Q: The target is the bacterial enamine deaminase RidA, and the binder is a 68-residue minibinder.

Target sequence: MPTLPDGRPVVPISMATKAGGFIYVSGTPPINRETGEFELLDIKNQTRLSIENIKVILETAGSSLENILKVTIFCSNSGYFSQINEVYREYFNTDAPARTFVTVGSWMMPFDLEIECVAIENSN

Starting binder: SILYYRAFYKELAKVVEFLEEEAKGKGVTKEEIRKLAMKIMFDKEYEEGGLPIVSEEEIKKELKKFLS

The predicted pose of the binder on its target:
């Protein structure tokens, strides 16, 4: 895999892209924003952190969680569905965005889900 | 990818550290520093594509704009 001079990987992706009033957010894992590392978290705290990471990305891009149109949740264990929803409804309850929940294979890092979304820009 | 997120947030941590030192005693909260750092990183990614590497000069310029 290509790397930067300091050994970091070079991957042709963006955290988010903007076009036509839409913001597309890449699959966002429950990474610690202060350390850049993955901590051992239970699935509820992983869900909370992934959504909070998306919130920061959206707000930086001129949007908000309330402006999300579509959410896709990728999870390595369907048995977590209820626990994920418990946390999810703290953030998305009234006028919830369209959603897909899909089970995938596990990641090489110690987490069990990623969340991606599409949102619109904040109105003036 | 996961590796990109790790690299991105590790670079962000460097920007935060530099901003914390440069903004010391100027009445900037920790939360404001983190938001500014993220904006700097995101804007650089958008403008240039790929993993943002932000120079100290660029960070100082953005802090000055933030304080003005």

What is the site like?

A: It spans nonpolar patches around target M15 and P29, F38 and F111, and V56 to A61, with an acidic edge at E34 and E37. The binder's first helix covers the first two patches, and its second helix reaches the third. All structures and binding effects here are computed predictions, not experimental findings.

Q: Each round is compared with the parent sequence, the best so far. In the binder's second helix, does E to V at position 45 help or hurt?

A: It hurts predicted binding. The glutamate lies against target S14 and M15 and hydrogen-bonds to the M15 backbone. A valine side chain cannot make that bond, a plausible cost, though the variant has no reliable modelled placement.

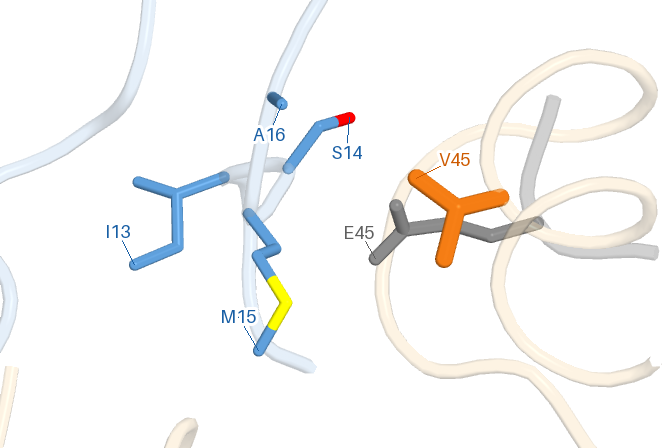
E to V at position 45 near target S14 and M15, with the old side chain gray, the new one orange and target residues blue. Here and below, any dashes link polar atoms that lie close in one sampled model; some don't hold up in repeat predictions, and the text doesn't count them.

Q: Is there a gain of binding from I to Y at position 2, R to K at 6, E to Q at 11 and I to E at 53?

A: No, a predicted loss. In the parent sequence, I2 nestles among target F38, W107, M109 and F111, while binder R6 and E11 form salt bridges with target E37 and R8, respectively. Neutral glutamine would give up the latter, but the new arrangement is uncertain and no swap can be singled out.

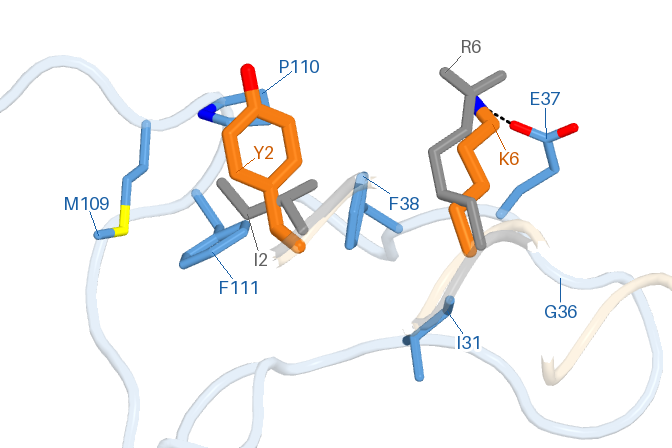
I to Y at position 2 and R to K at 6, near target E37, F38 and F111.

Q: Any binding penalty from Y to F at position 5, in the first helix?

A: None; it's a predicted bonus, and this becomes the parent sequence. Tyrosine hydrogen-bonds to target T28 and the backbone of S26 and G27. Phenylalanine drops those bonds but still fits against target M15 and S26 through P29. Perhaps the hydroxyl's bonds do not repay the cost of taking it out of water.

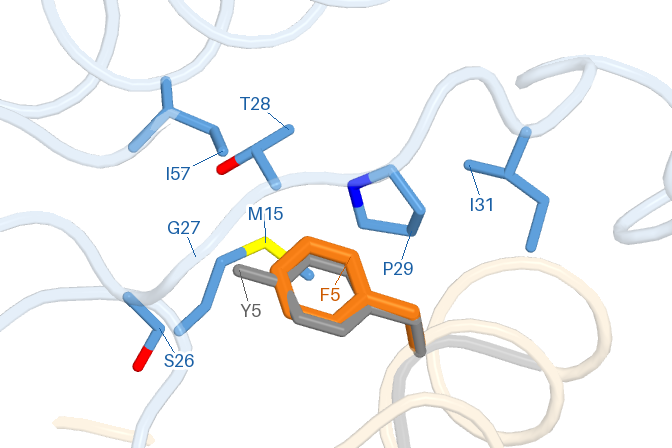
Y to F at position 5, near target M15 and S26 through P29.

Q: Do I to L at position 2, F to N at 5, F to H at 8 and I to K at 53 help or hurt?

A: They hurt badly in the prediction, leaving no trustworthy bound structure. Binder F5 and F8 both rest on target M15, so more polar replacements probably suit that greasy side chain poorly, although the other swaps may contribute.

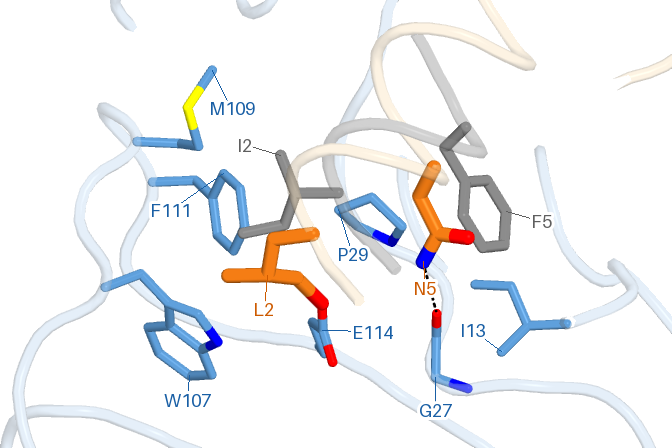
F to N at position 5 and I to L at 2, near target G27, P29 and F111.

Q: Should R to A at position 6, R to L at 34, K to M at 39 and Y to H at 46 count as a gain-of-binding variant?

A: No, it is expected to lose heavily. Alanine cannot keep binder R6's salt bridge with target E37, while the other three positions, all in the second helix, only graze the target beforehand. With the new geometry unresolved, the cause stays open.

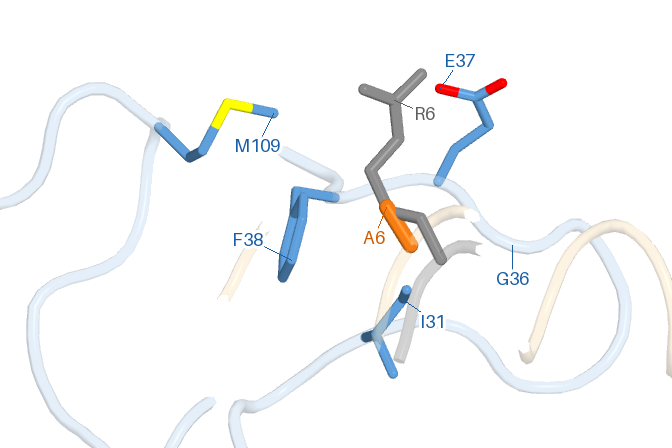
R to A at position 6, near target E37 and M109.

Q: Any penalty from F to H at position 5, Y to W at 9 and M to Y at 38?

A: Yes, a predicted penalty. Binder Y9 normally meets target M15, I31 and R33, and binder M38 meets target V56 and T60. Larger rings might crowd these spots, and histidine adds polarity at position 5, but there is no dependable structure to check.

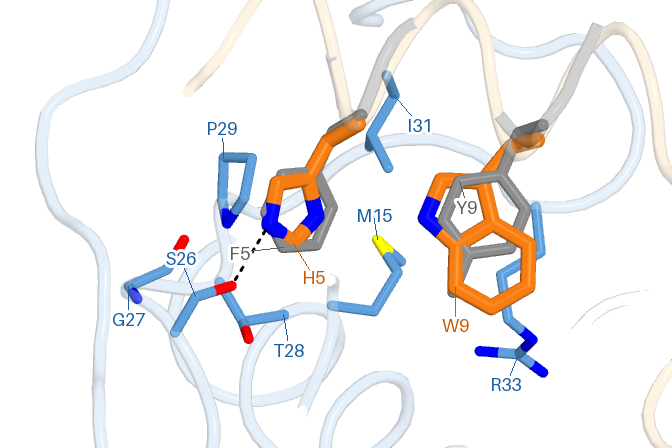
F to H at position 5 and Y to W at 9, near target M15, P29 and I31.

Q: With binder F5 now in place, does E to V at position 45 help or hurt?

A: It still hurts computed binding. Valine holds no lasting contact, so this position loses its packing and its bond to the target M15 backbone. Binder I53 picks up target R8, apparently too little to compensate.

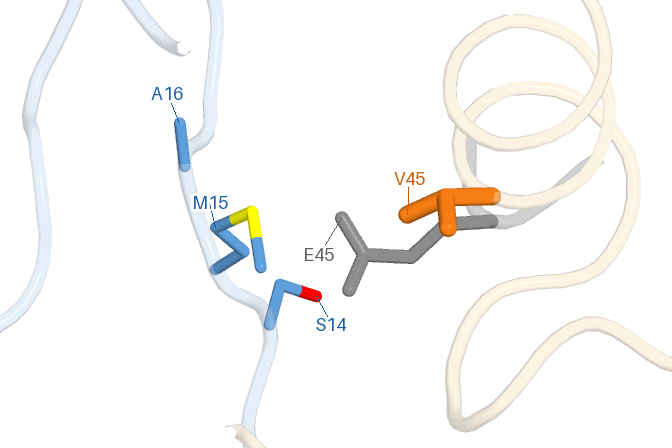
E to V at position 45, near target S14, M15 and A16.

Q: Is binding gained with L to K at position 12, E to V at 45 and Y to L at 46?

A: Yes, the predicted gain is large, and all three enter the parent sequence. Binder L46 settles against target T17 and K18, where tyrosine only brushes K18. Binder V45 touches target S14, and position 12 stays marginal. New hydrogen bonds join binder S1 and Y4 to the target backbone at G27 and M15, and the binder's G50 backbone to target S14.

Since valine alone loses, its companions evidently matter, perhaps by letting the binder reseat. A swap's effect alone need not forecast a combination.

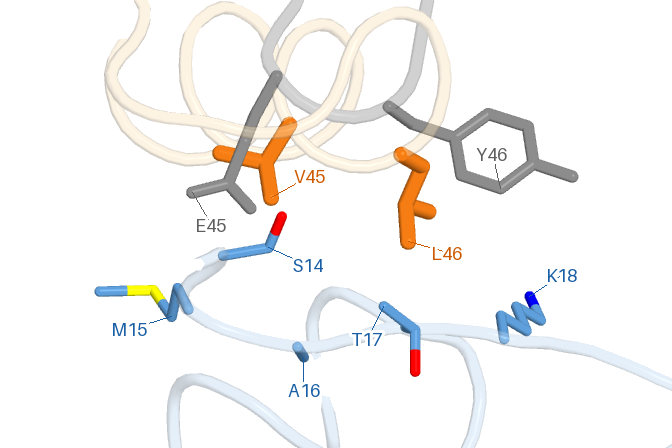
E to V at position 45 and Y to L at 46, near target S14, T17 and K18.

Q: Any penalty from I to W at position 2, F to Y at 8, F to L at 42 and I to W at 53?

A: None; it's a modelled bonus, and all four carry forward. They mostly keep their partners, although position 2 loses target W107 and position 42 loses target A16. Binder L46 gains target A16 and A61, possibly because the smaller residue at 42 makes room. The credit belongs to the set.

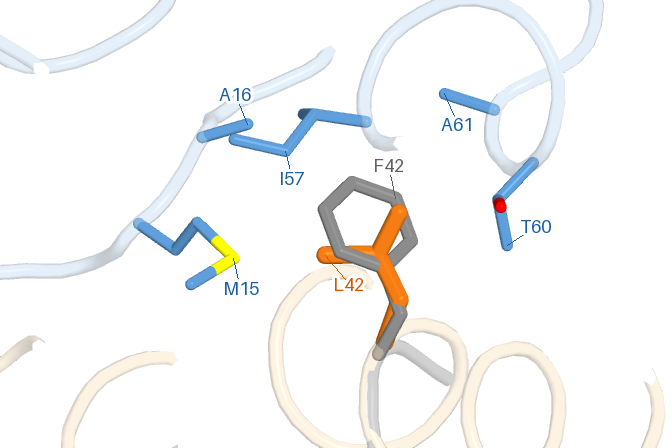
F to L at position 42, near target M15, A16, I57, T60 and A61.

Q: Do Y to F at position 4, F to I at 5 and L to M at 51 help or hurt?

A: They hurt predicted binding. Without its hydroxyl, position 4 loses the bond to the target M15 backbone. Isoleucine at 5 reaches target I31 but leaves S26 through T28, a stretch that a flat ring may cover better. New contacts with target V11, from binder F4 and loop residue M51, seem insufficient to offset this.

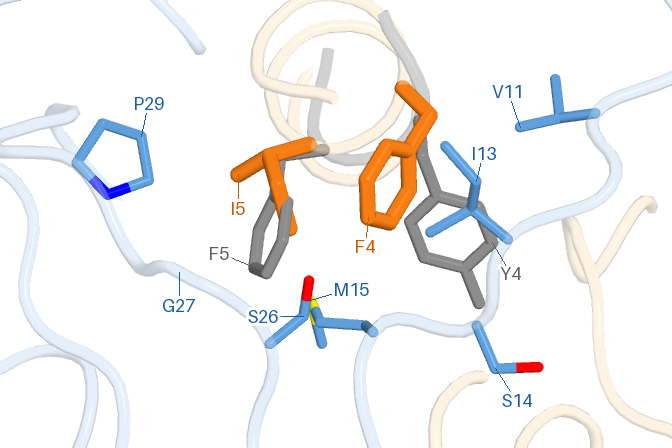
F to I at position 5 and Y to F at 4, near target V11, M15, G27 and P29.

Q: Should Y to E at position 8 be considered a gain-of-binding swap?

A: No, computed binding falls sharply, and the binder's placement becomes uncertain. The tyrosine lies on target M15, so the likely problem is trading a broad ring for a charge beside a nonpolar side chain.

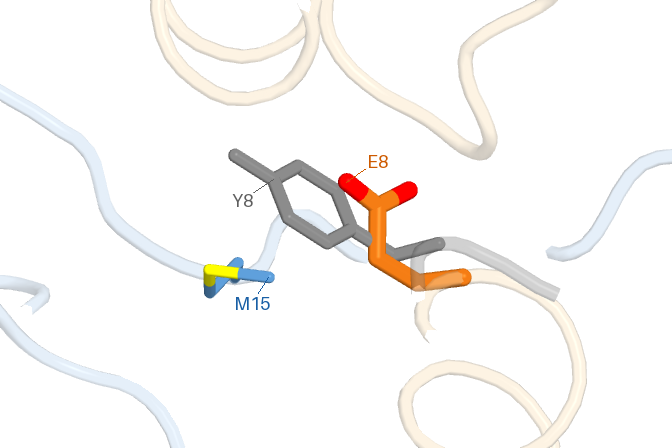
Y to E at position 8, beside target M15.

Q: Any penalty from Y to F at position 8?

A: None predicted, and no bonus either, so the parent sequence keeps tyrosine. Both rings cover target M15. Taken with the glutamate round, this suggests that the ring matters and the hydroxyl is dispensable.

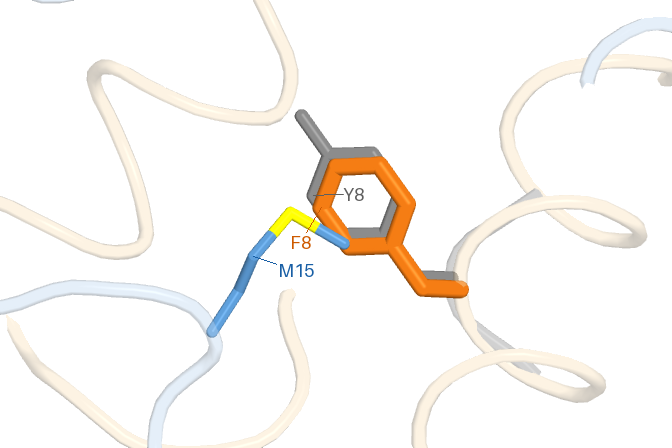
Y to F at position 8, beside target M15.

Q: Do F to M at position 5, R to M at 6, R to K at 34 and L to K at 42 help or hurt?

A: They hurt greatly in the model, with no convincing complex. Binder L42 sits among target M15, I57, T60 and A61, probably a poor home for a charge. Losing the ring at 5 or altering binder R34's salt bridge to target E34 could also count.

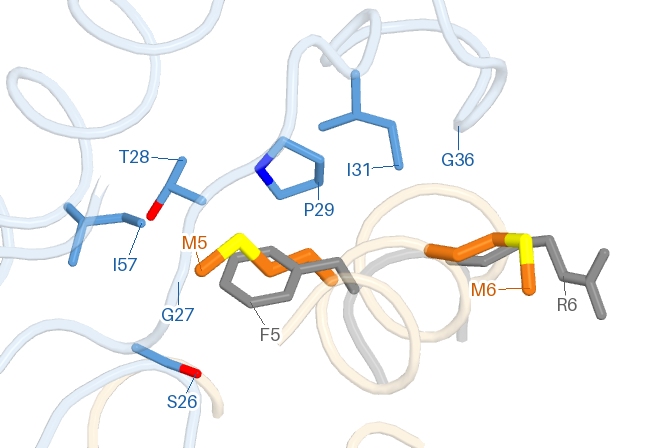
F to M at position 5 and R to M at 6, near target G27, P29 and I31.

Q: Is there a gain from W to Y at position 2, L to G at 42 and S to D at 55?

A: No, a large predicted loss. Binder Y2 still occupies the target's F38 patch, and loop position 55 makes no stable contact either way. Glycine gives up nearly all the packing at 42 and may loosen the helix, while binder Y4 loses its bond to target M15. These losses may outweigh the fresh contacts of binder V45 with target M15 and A16.

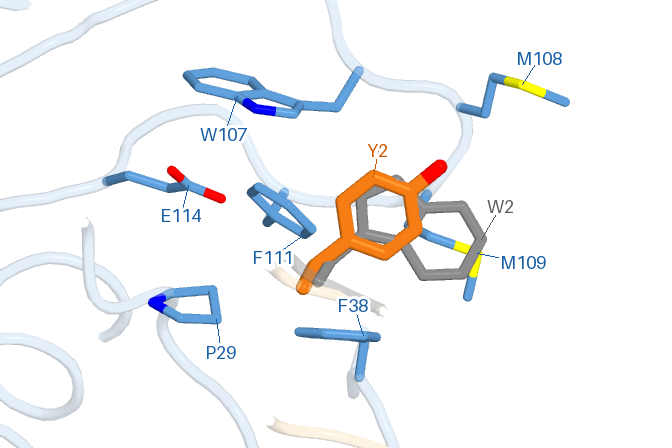
W to Y at position 2, near target P29, F38, W107, M109 and F111.

Q: Any penalty from F to M at position 5, R to T at 6, K to T at 10 and K to L at 39?

A: Yes, a steep predicted penalty. Binder K10 bonds to the target T35 backbone and pairs with target E37, and short, neutral threonine is unlikely to replace it. The ring at 5 goes too, while positions 6 and 39 have little contact to lose. The variant cannot be placed reliably, so these remain suspects.

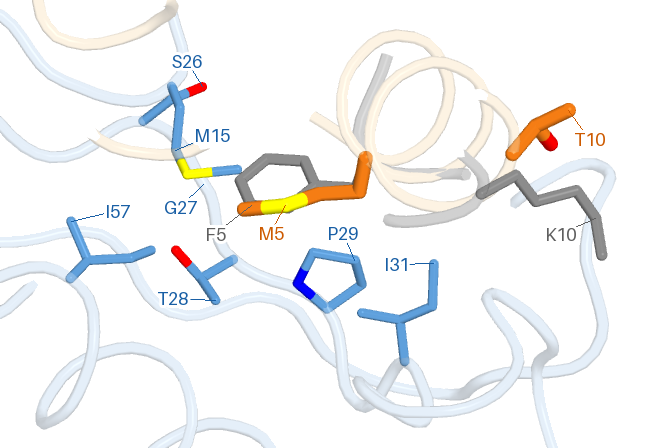
F to M at position 5 and K to T at 10, with target M15, G27, P29 and I31.

Q: Do R to K at position 6, M to L at 38 and L to M at 42 help or hurt?

A: They hurt modelled binding. Binder K6, E11 and K12 gain salt bridges to target E37, R8 and E34, respectively. However, positions 38 and 42 both lose target I57, and 38 also loses T60. Close packing on that target helix may be worth more than extra charge pairs.

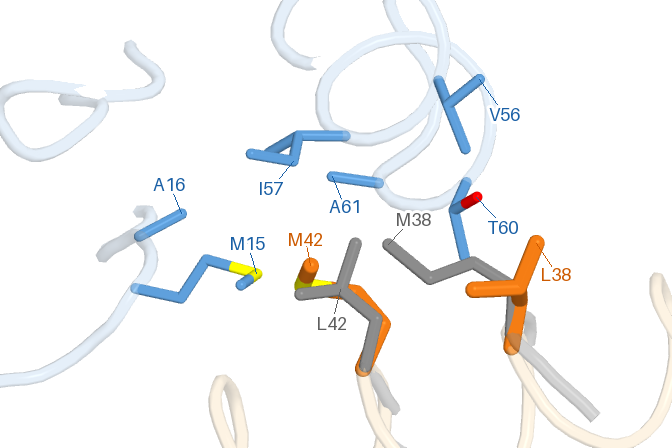
L to M at position 42 and M to L at 38, near target V56, I57 and T60.

Q: Which design ranks best overall?

A: The one from round nine, predicted to bind far better than the start. It carries W2, F5, Y8, K12, L42, V45, L46 and W53.

Its sequence: SWLYFRAYYKEKAKVVEFLEEEAKGKGVTKEEIRKLAMKIMLDKVLEEGGLPWVSEEEIKKELKKFLS

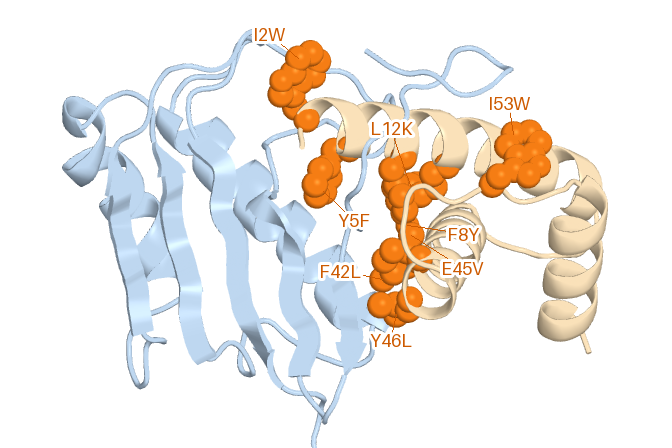
The final complex, with the target pale blue, the binder pale orange and side chains that differ from the start as orange spheres.

Q: What does this target want from a binder?

A: The predictions favor first-helix rings around target M15: phenylalanine at binder position 5, and phenylalanine or tyrosine at 8. With less certainty, because the evidence comes from grouped swaps, they favor a hydrogen-bonding tyrosine at 4, tyrosine at 9, a large nonpolar residue at 2, and binder M38, L42 and L46 along the target's V56 to A61 patch. Binder K10 and R34 supply positive charges for the acidic edge.

They disfavor glutamate at 8, valine at 45 on its own, and combinations that remove the phenyl ring at 5, put lysine or glycine at 42, or trade second-helix packing for salt bridges.